A binder for this HxlR family transcriptional regulator has to recognize a chemically mixed surface. Basic and acidic side chains lie among nonpolar patches spread over helices, strands and loops, so any carbon surface the binder buries has charged neighbors to accommodate. The starting design is a 65-residue minibinder with two helices. All structures and binding effects described here are predicted by computation, and none has been measured.

Target sequence: MSKLKKDYVYPLDLGLDLIGGKWKLRILYHLTSGTKRFSELRKLLEGITEATLTVQLRELEGAHLIERKIYPEVPLKVEYSLSEYGMELKSVLADLCKWSKKYARENEINIH

Starting binder: DDDDIFDEAFAYVMQELAPELDEFLESGDGMDYEDFMKRFSKEFDEEMKEYKKELKKIKKKKKKK

Here is the predicted structure of the unmutated complex.
């Protein structure tokens, strides 16, 4: 569960608590294309450890930005998807990517 | 196939370790984030290894004729 404060002075600090860090925006981005299994997210996030991904996902779930679905079948299956709040972030993510691409062009940074 | 074993192991390990993870995330319990991550990562990796090993044994037995 995420440790959100009851009071913030700056809205950006809430944003950082919700989606800040190296991995959370990337996780959310990949979930915009649909529901993913843990193994799929791990492969898409090259360099992340399994334990780190687990904690990141739990924090995002605690912040109500993603949903975890457990299918009580054999084998047991767990999937992740954007919540309603997470879906609202799609446009924010798109704008951030657009701005980053502009910055990269203007500063001779390669995005592959 | 290997992804199925990995995901199944994750499901079991997450259920086992979720109380510890939730306790840290809710209260902080005074432990530094880096220290928690070192301990949690060790436990998580050990449990994943054991569950994957067990699941591979089960899959191997199902393939024998």
């Amino acid at each position: 569960m995420s440790k959100l404060k009851k009071d913030y002075v700056y809205p950006l600090d809430l944003g950082l608590d919700l989606i800040g860090g190296k991995w959370k925006l990337r996780i959310l981005y990949h979930l915009t294309s649909g529901t993913k299994r843990f193994s799929e997210l791990r492969k898409l996030l090259e360099g992340i450890t399994e334990a780190t991904l687990t904690v990141q996902l739990r924090e995002l779930e605690g912040a109500h930005l993603i949903e975890r679905k457990i299918y009580p079948e054999v084998p047991l299956k767990v999937e992740y998807s954007l919540s309603e709040y997470g879906m609202e972030l799609k446009s924010v993510l798109a704008d951030l990517c657009k701005w980053s691409k502009k910055y990269a062009r203007e500063n001779e940074i390669n995005i592959h | 196939d290997d992804d199925d074993i990995f995901d199944e192991a994750f499901a079991y390990v997450m259920q086992e370790l979720a109380p510890e993870l939730d306790e840290f995330l809710e209260s902080g319990d005074g432990m530094d984030y880096e220290d928690f991550m070192k301990r949690f990562s060790k436990e998580f990796d050990e449990e994943m290894k054991e569950y994957k090993k067990e699941l591979k044994k089960i899959k191997k037995k199902k393939k024998k004729k």

Each step makes one or two substitutions in the reference, the best design up to that point, and is compared with it.

## Step 1: F44Y

Scoring places F44Y level with the reference in predicted binding. Phe44, in the binder's second helix, rests against the target's Glu50, Ala51 and Thr54. Tyrosine adds a hydrogen bond to Glu50 but gives up Thr54, and the two effects may cancel. Phenylalanine stays.

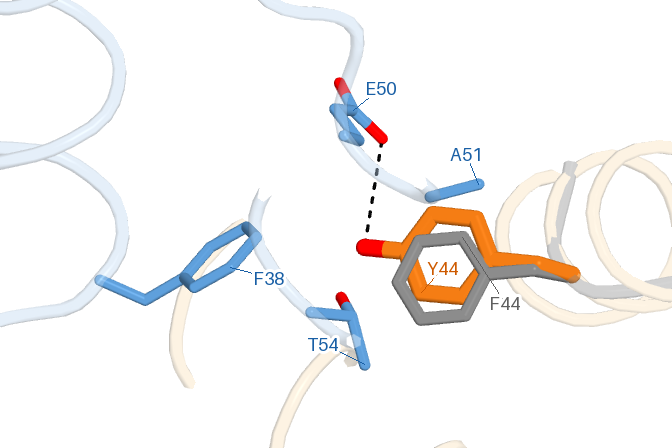
F44Y near the target's Glu50, Ala51 and Thr54, with the old side chain in gray, the new one in orange and target residues in blue. Only one of the repeated predictions is pictured each time, with dashes for its possible hydrogen bonds; the text counts only contacts that most of the models share.

## Step 2: L25F

Checked in silico, L25F looks like an upgrade. Leu25, in the first helix, lies against the target's Arg58 and Glu59; phenylalanine keeps both and also reaches Val55. Elsewhere, the binder's Gln15, Glu26 and Tyr33 gain contacts with the target's Leu76, Arg58 and Glu59, respectively. The broader ring probably covers this patch more fully, and the design becomes the reference.

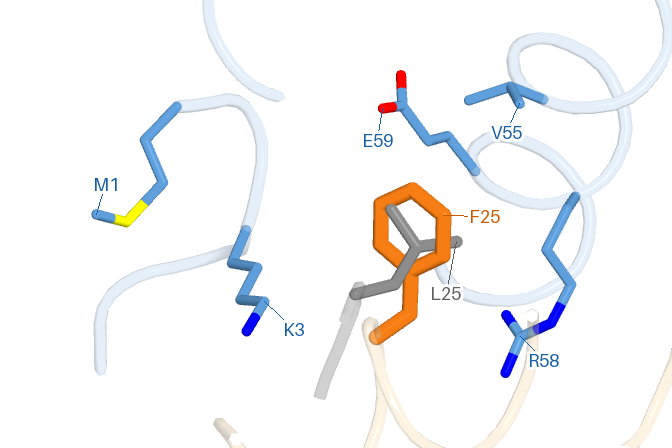
L25F with the target's Val55, Arg58 and Glu59.

## Step 3: Y33E

What Y33E does is reduce predicted binding. Tyr33, in the second helix, hydrogen-bonds to the target's Glu59. Glutamate touches the target's Met1 but replaces that bond with a close approach of two negative charges, a likely source of repulsion. Tyrosine is retained.

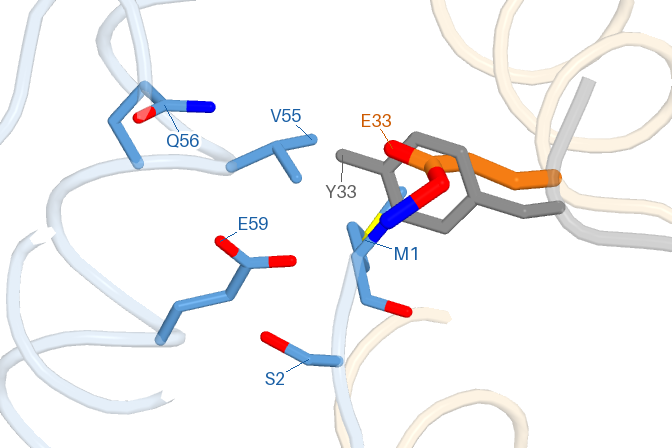
Y33E with the target's Met1, Val55 and Glu59.

## Step 4: F10Q

F10Q scores below the reference in predicted binding. The first helix sets Phe10 among the target's Phe38, Thr54, Val78 and Tyr80. Glutamine keeps Phe38 and hydrogen-bonds to Thr54, but loses the other two, and the secondary contacts gained in step 2 disappear. A polar bond seems poor compensation for a ring in this largely nonpolar pocket, so Phe10 stays.

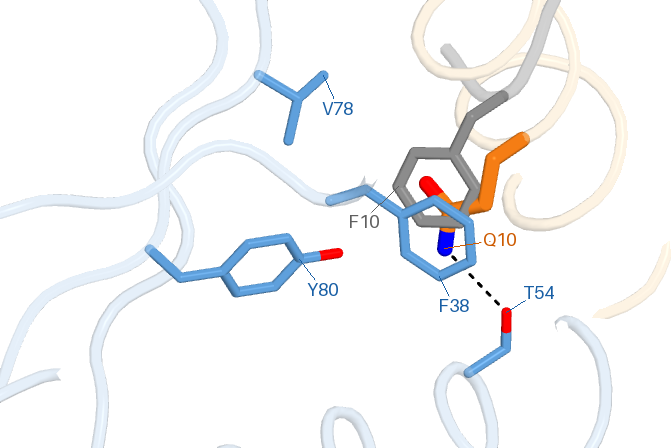
F10Q among the target's Phe38, Thr54, Val78 and Tyr80.

## Step 5: F24L+D29N

In the model, F24L+D29N looks like a large downgrade. Phe24, in the first helix, only grazes the target's Lys3, and the binder's loop residue Asp29 has no stable partner; neither replacement finds one. The salt bridge from the binder's Glu26 to the target's Arg58 is lost, but the contacts hardly explain so large a drop. The pair is discarded.

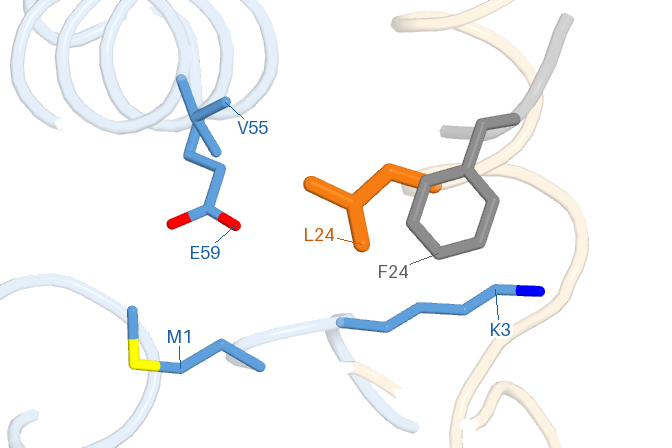
F24L, shown with the target's Met1, Lys3, Val55 and Glu59.

## Step 6: D22T

The predicted effect of D22T is to reduce binding sharply. Asp22, in the first helix, forms a salt bridge with the target's Arg58, which neutral threonine cannot do. The variant has no reliably modelled binding position, suggesting that this ion pair helps locate the helix. Aspartate stays.

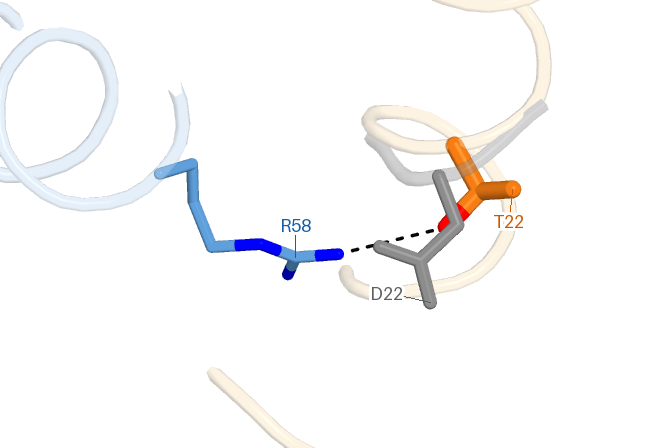
D22T beside the target's Arg58.

## Step 7: F10W+G28W

Scoring puts F10W+G28W far below the reference in predicted binding, with no dependable placement on the target. Tryptophan may overfill the pocket occupied by the binder's Phe10. It may also strain the binder's loop at Gly28, which merely brushes the target's Lys3. The effects cannot be separated, and neither substitution is kept.

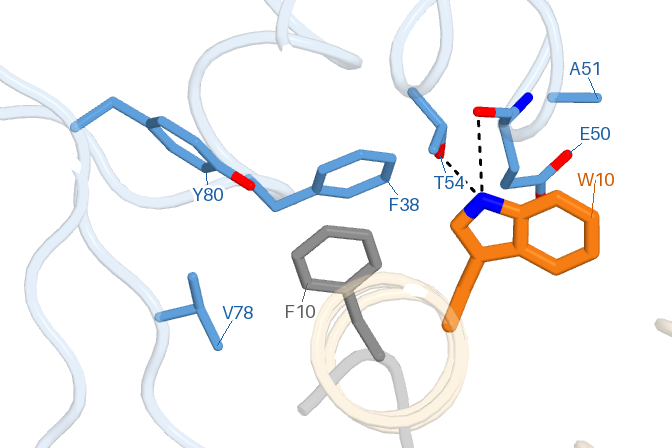
F10W with the target's Phe38, Thr54, Val78 and Tyr80.

## Step 8: D3H+F6K

Computationally, D3H+F6K appears to be a severe downgrade, leaving the binding geometry uncertain. Early in the first helix, Asp3 touches the target's Ser39 and pairs with its Lys43, while Phe6 contacts its Phe38, Ser39, Arg42 and Glu50. Histidine removes a negative charge and lysine puts a positive one in place of a nonpolar group. Either could be unwelcome near these basic residues, and both are dropped.

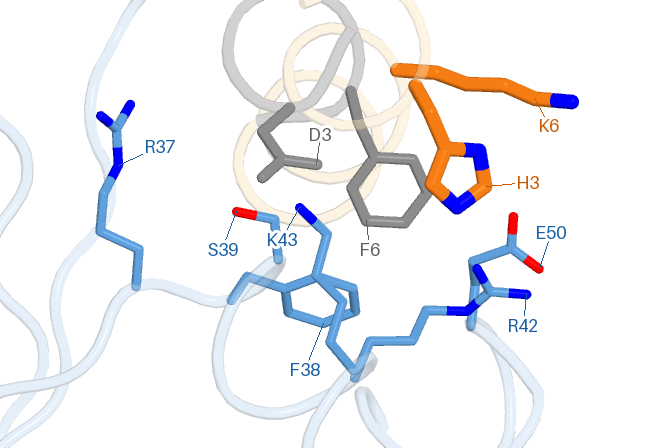
F6K and D3H with the target's Phe38, Ser39, Arg42, Lys43 and Glu50.

## Step 9: D3H+F44V

What D3H+F44V does in the model is weaken binding greatly, and no clear docking emerges. The acid facing the target's Lys43 is again removed, and valine may be too short to span the target's Glu50, Ala51 and Thr54. D3H is common to this step and the previous one but is never tested alone, so its share is unknown. The reference stands.

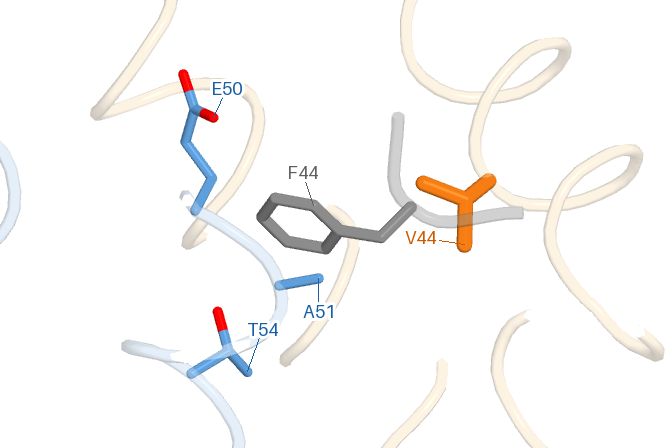
F44V with the target's Glu50, Ala51 and Thr54.

## Step 10: M37E

M37E ranks below the reference in predicted binding. Met37, in the second helix, leans on the target's Val55, whereas glutamate holds no lasting contact. Valine offers a carboxylate nothing to pair with, which plausibly explains the loss. Methionine stays.

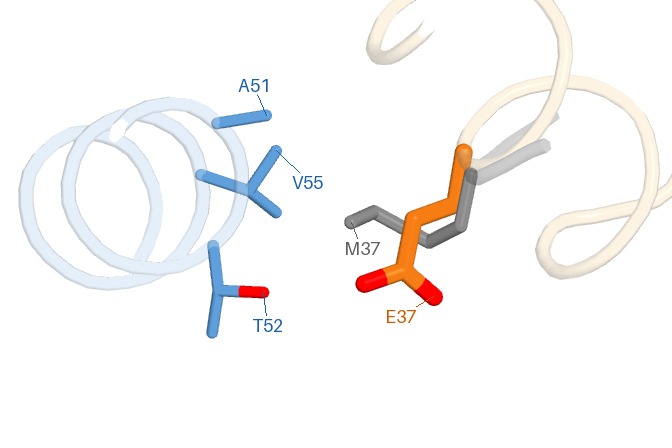
M37E near the target's Ala51, Thr52 and Val55.

## Step 11: F24Y+E47K

Evaluated in silico, F24Y+E47K looks like an improvement. The binder's Phe24 scarcely meets the target's Lys3, and neither Tyr24 nor either residue at position 47, in the second helix, contacts the target consistently. The only new contact joins the binder's Ala11 to the target's Lys77. The gain is largely unexplained and cannot be assigned to one substitution; both enter the reference.

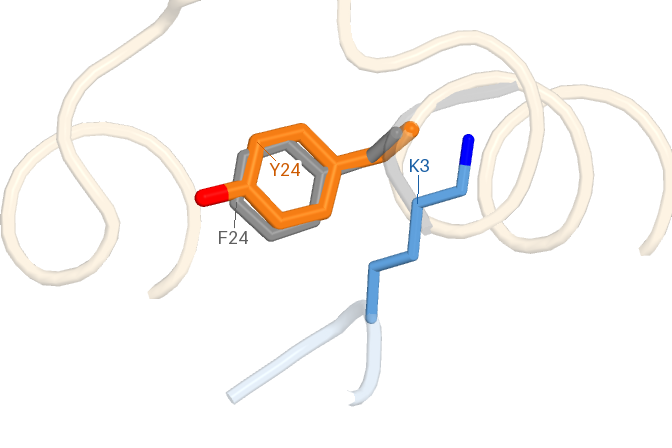
F24Y near the target's Lys3.

## Step 12: A18E

A18E leaves predicted binding about as it was. Ala18, in the first helix, has no regular partner, while glutamate forms salt bridges with the target's Arg58 and Arg68. Hydrogen bonds to the target's Lys3 also appear, but the binder's Ala11, Leu21 and Phe25 each lose a packing contact. Polar gains seem to be offset by lost packing, and alanine stays.

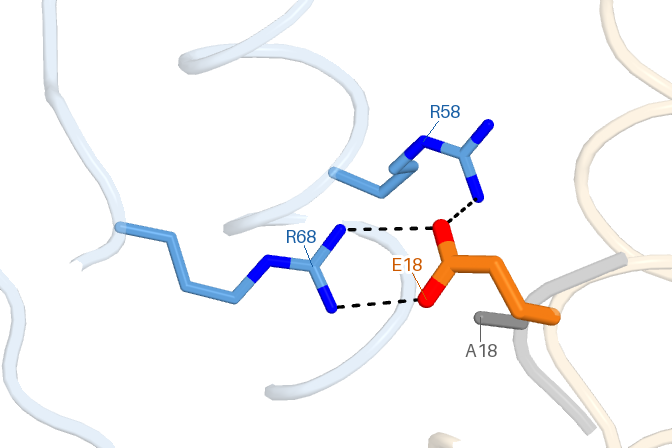
A18E with the target's Arg58 and Arg68.

## Step 13: Y12E+M48H

Scoring places Y12E+M48H far beneath the reference in predicted binding, without a trustworthy model of the complex. Tyr12, in the first helix, covers the target's Leu76, while Met48, in the second, only skims the target's Glu50. Trading a ring for a charge beside leucine is a plausible cause, though histidine may contribute. Neither is adopted.

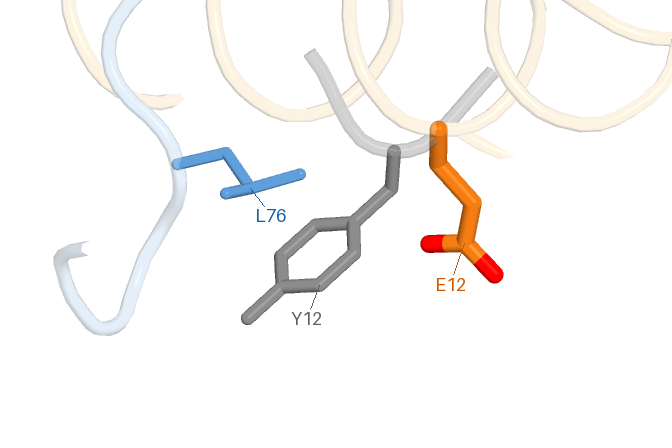
Y12E beside the target's Leu76.

## Step 14: A11F+S41F

On computation, A11F+S41F looks like a major downgrade, and the binder's placement is unresolved. Ala11, in the first helix, fits against the target's Leu76 and Lys77; Ser41, in the second, lies at the edge of contact with the target's Ala51. A bulky ring at either position could hold the surfaces apart. Both small residues remain.

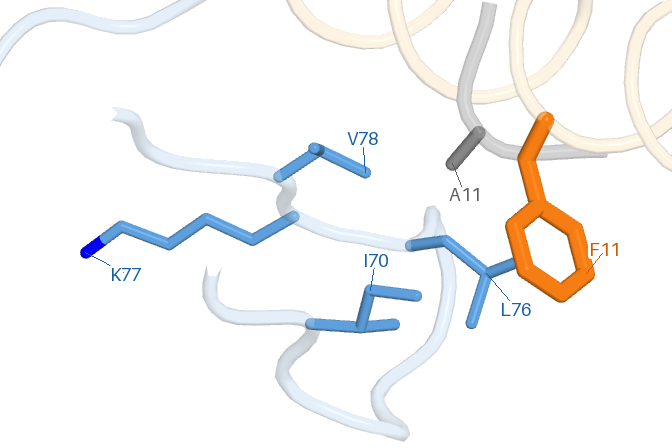
A11F with the target's Ile70, Leu76, Lys77 and Val78.

## Step 15: E8A

The modelled effect of E8A is to reduce binding. Glutamate and alanine at this first-helix position both touch the target's Pro75, so the direct contact does not explain it. The binder's Tyr12 and Gly28 gain contacts, while its Ala11, Glu26 and Tyr33 lose some, including the salt bridge from Glu26 to the target's Arg58. The binder may sit slightly differently. Glu8 is kept.

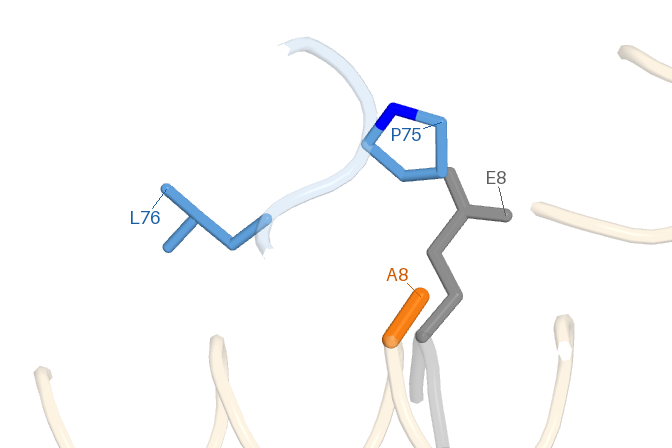
E8A with the target's Pro75 and Leu76.

## Step 16: F44M

F44M falls far below the reference in predicted binding. Methionine maintains none of the ring's contacts with the target's Glu50, Ala51 and Thr54, and the binder's Phe10, Ala11 and Phe25 also lose contacts. Since tyrosine is tolerated here, a flat, rigid ring appears to matter more than nonpolar character alone. Phe44 stays.

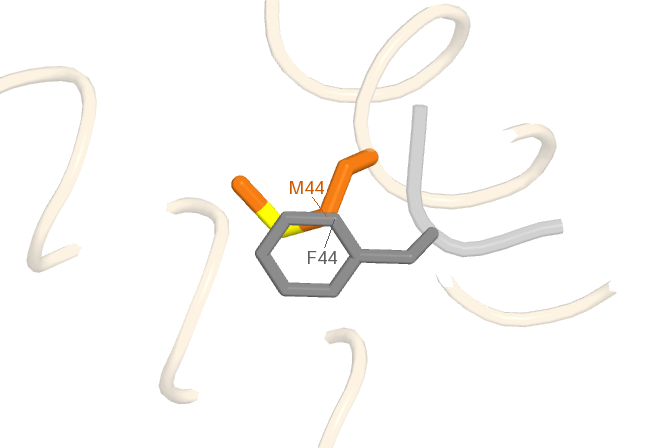
F44M, with the old binder laid onto the new pose and no target residue close enough to be drawn.

## Step 17: F6L

Checked in silico, F6L looks like an upgrade. At this first-helix position, leucine keeps the target's Phe38, Ser39 and Glu50 and releases its Arg42. The binder's Asp7 gains a hydrogen bond to the backbone of the target's Phe38, and its Asp45 no longer crowds the like-charged Glu50. The binder's Tyr12 reaches the target's Pro75, although Ala11 loses its Lys77 contact. A smaller nonpolar group may let the helix settle more comfortably, and F6L is carried forward.

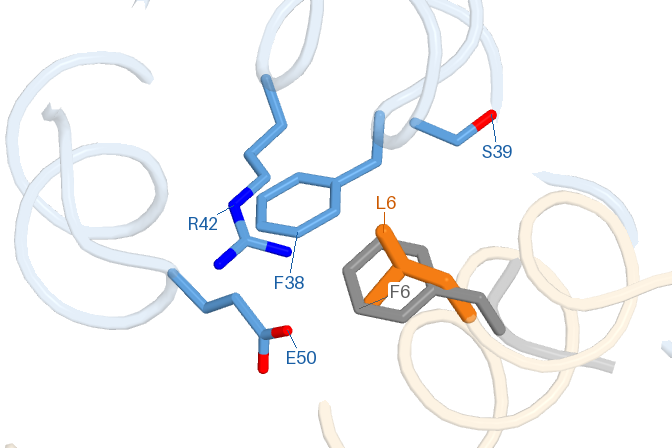
F6L with the target's Phe38, Ser39, Arg42 and Glu50.

## What the site asks of a binder

The best design combines F6L, F24Y, L25F and E47K. Its predicted binding is far better than that of the starting design, and its interface is modelled with confidence.

Final binder: DDDDILDEAFAYVMQELAPELDEYFESGDGMDYEDFMKRFSKEFDEKMKEYKKELKKIKKKKKKK

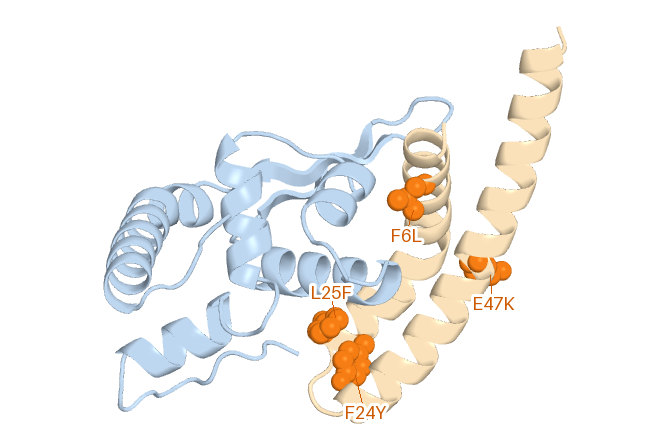
The final complex, with the target in pale blue, the binder in pale orange and side chains that differ from the start as orange spheres.

The predictions favor nonpolar side chains matched in size and shape to each patch. On the binder, that means leucine at 6, phenylalanine at 10 in the pocket by the target's Phe38 and Tyr80, and an aromatic ring at 44 over the target's Ala51. Around the target's Val55, they favor Phe25, Met37 and Tyr33, the last also hydrogen-bonding to the target's Glu59.

Binder acids complement the basic residues: Asp22 and Glu26 pair with the target's Arg58, and Asp3, Asp4 and Asp7 engage its Lys43, Arg37 and Ser39. Of these, only Asp22 is tested alone. The predictions also favor keeping the binder's Glu8 and, on evidence from paired substitutions only, a small residue at 11 and a ring at 12 beside the target's Leu76.

They argue against acids at binder positions 33 and 37, glutamine at 10, methionine at 44 and loss of the charge at 22. An added hydrogen bond or salt bridge brings no predicted gain in the steps where packing is surrendered along with it.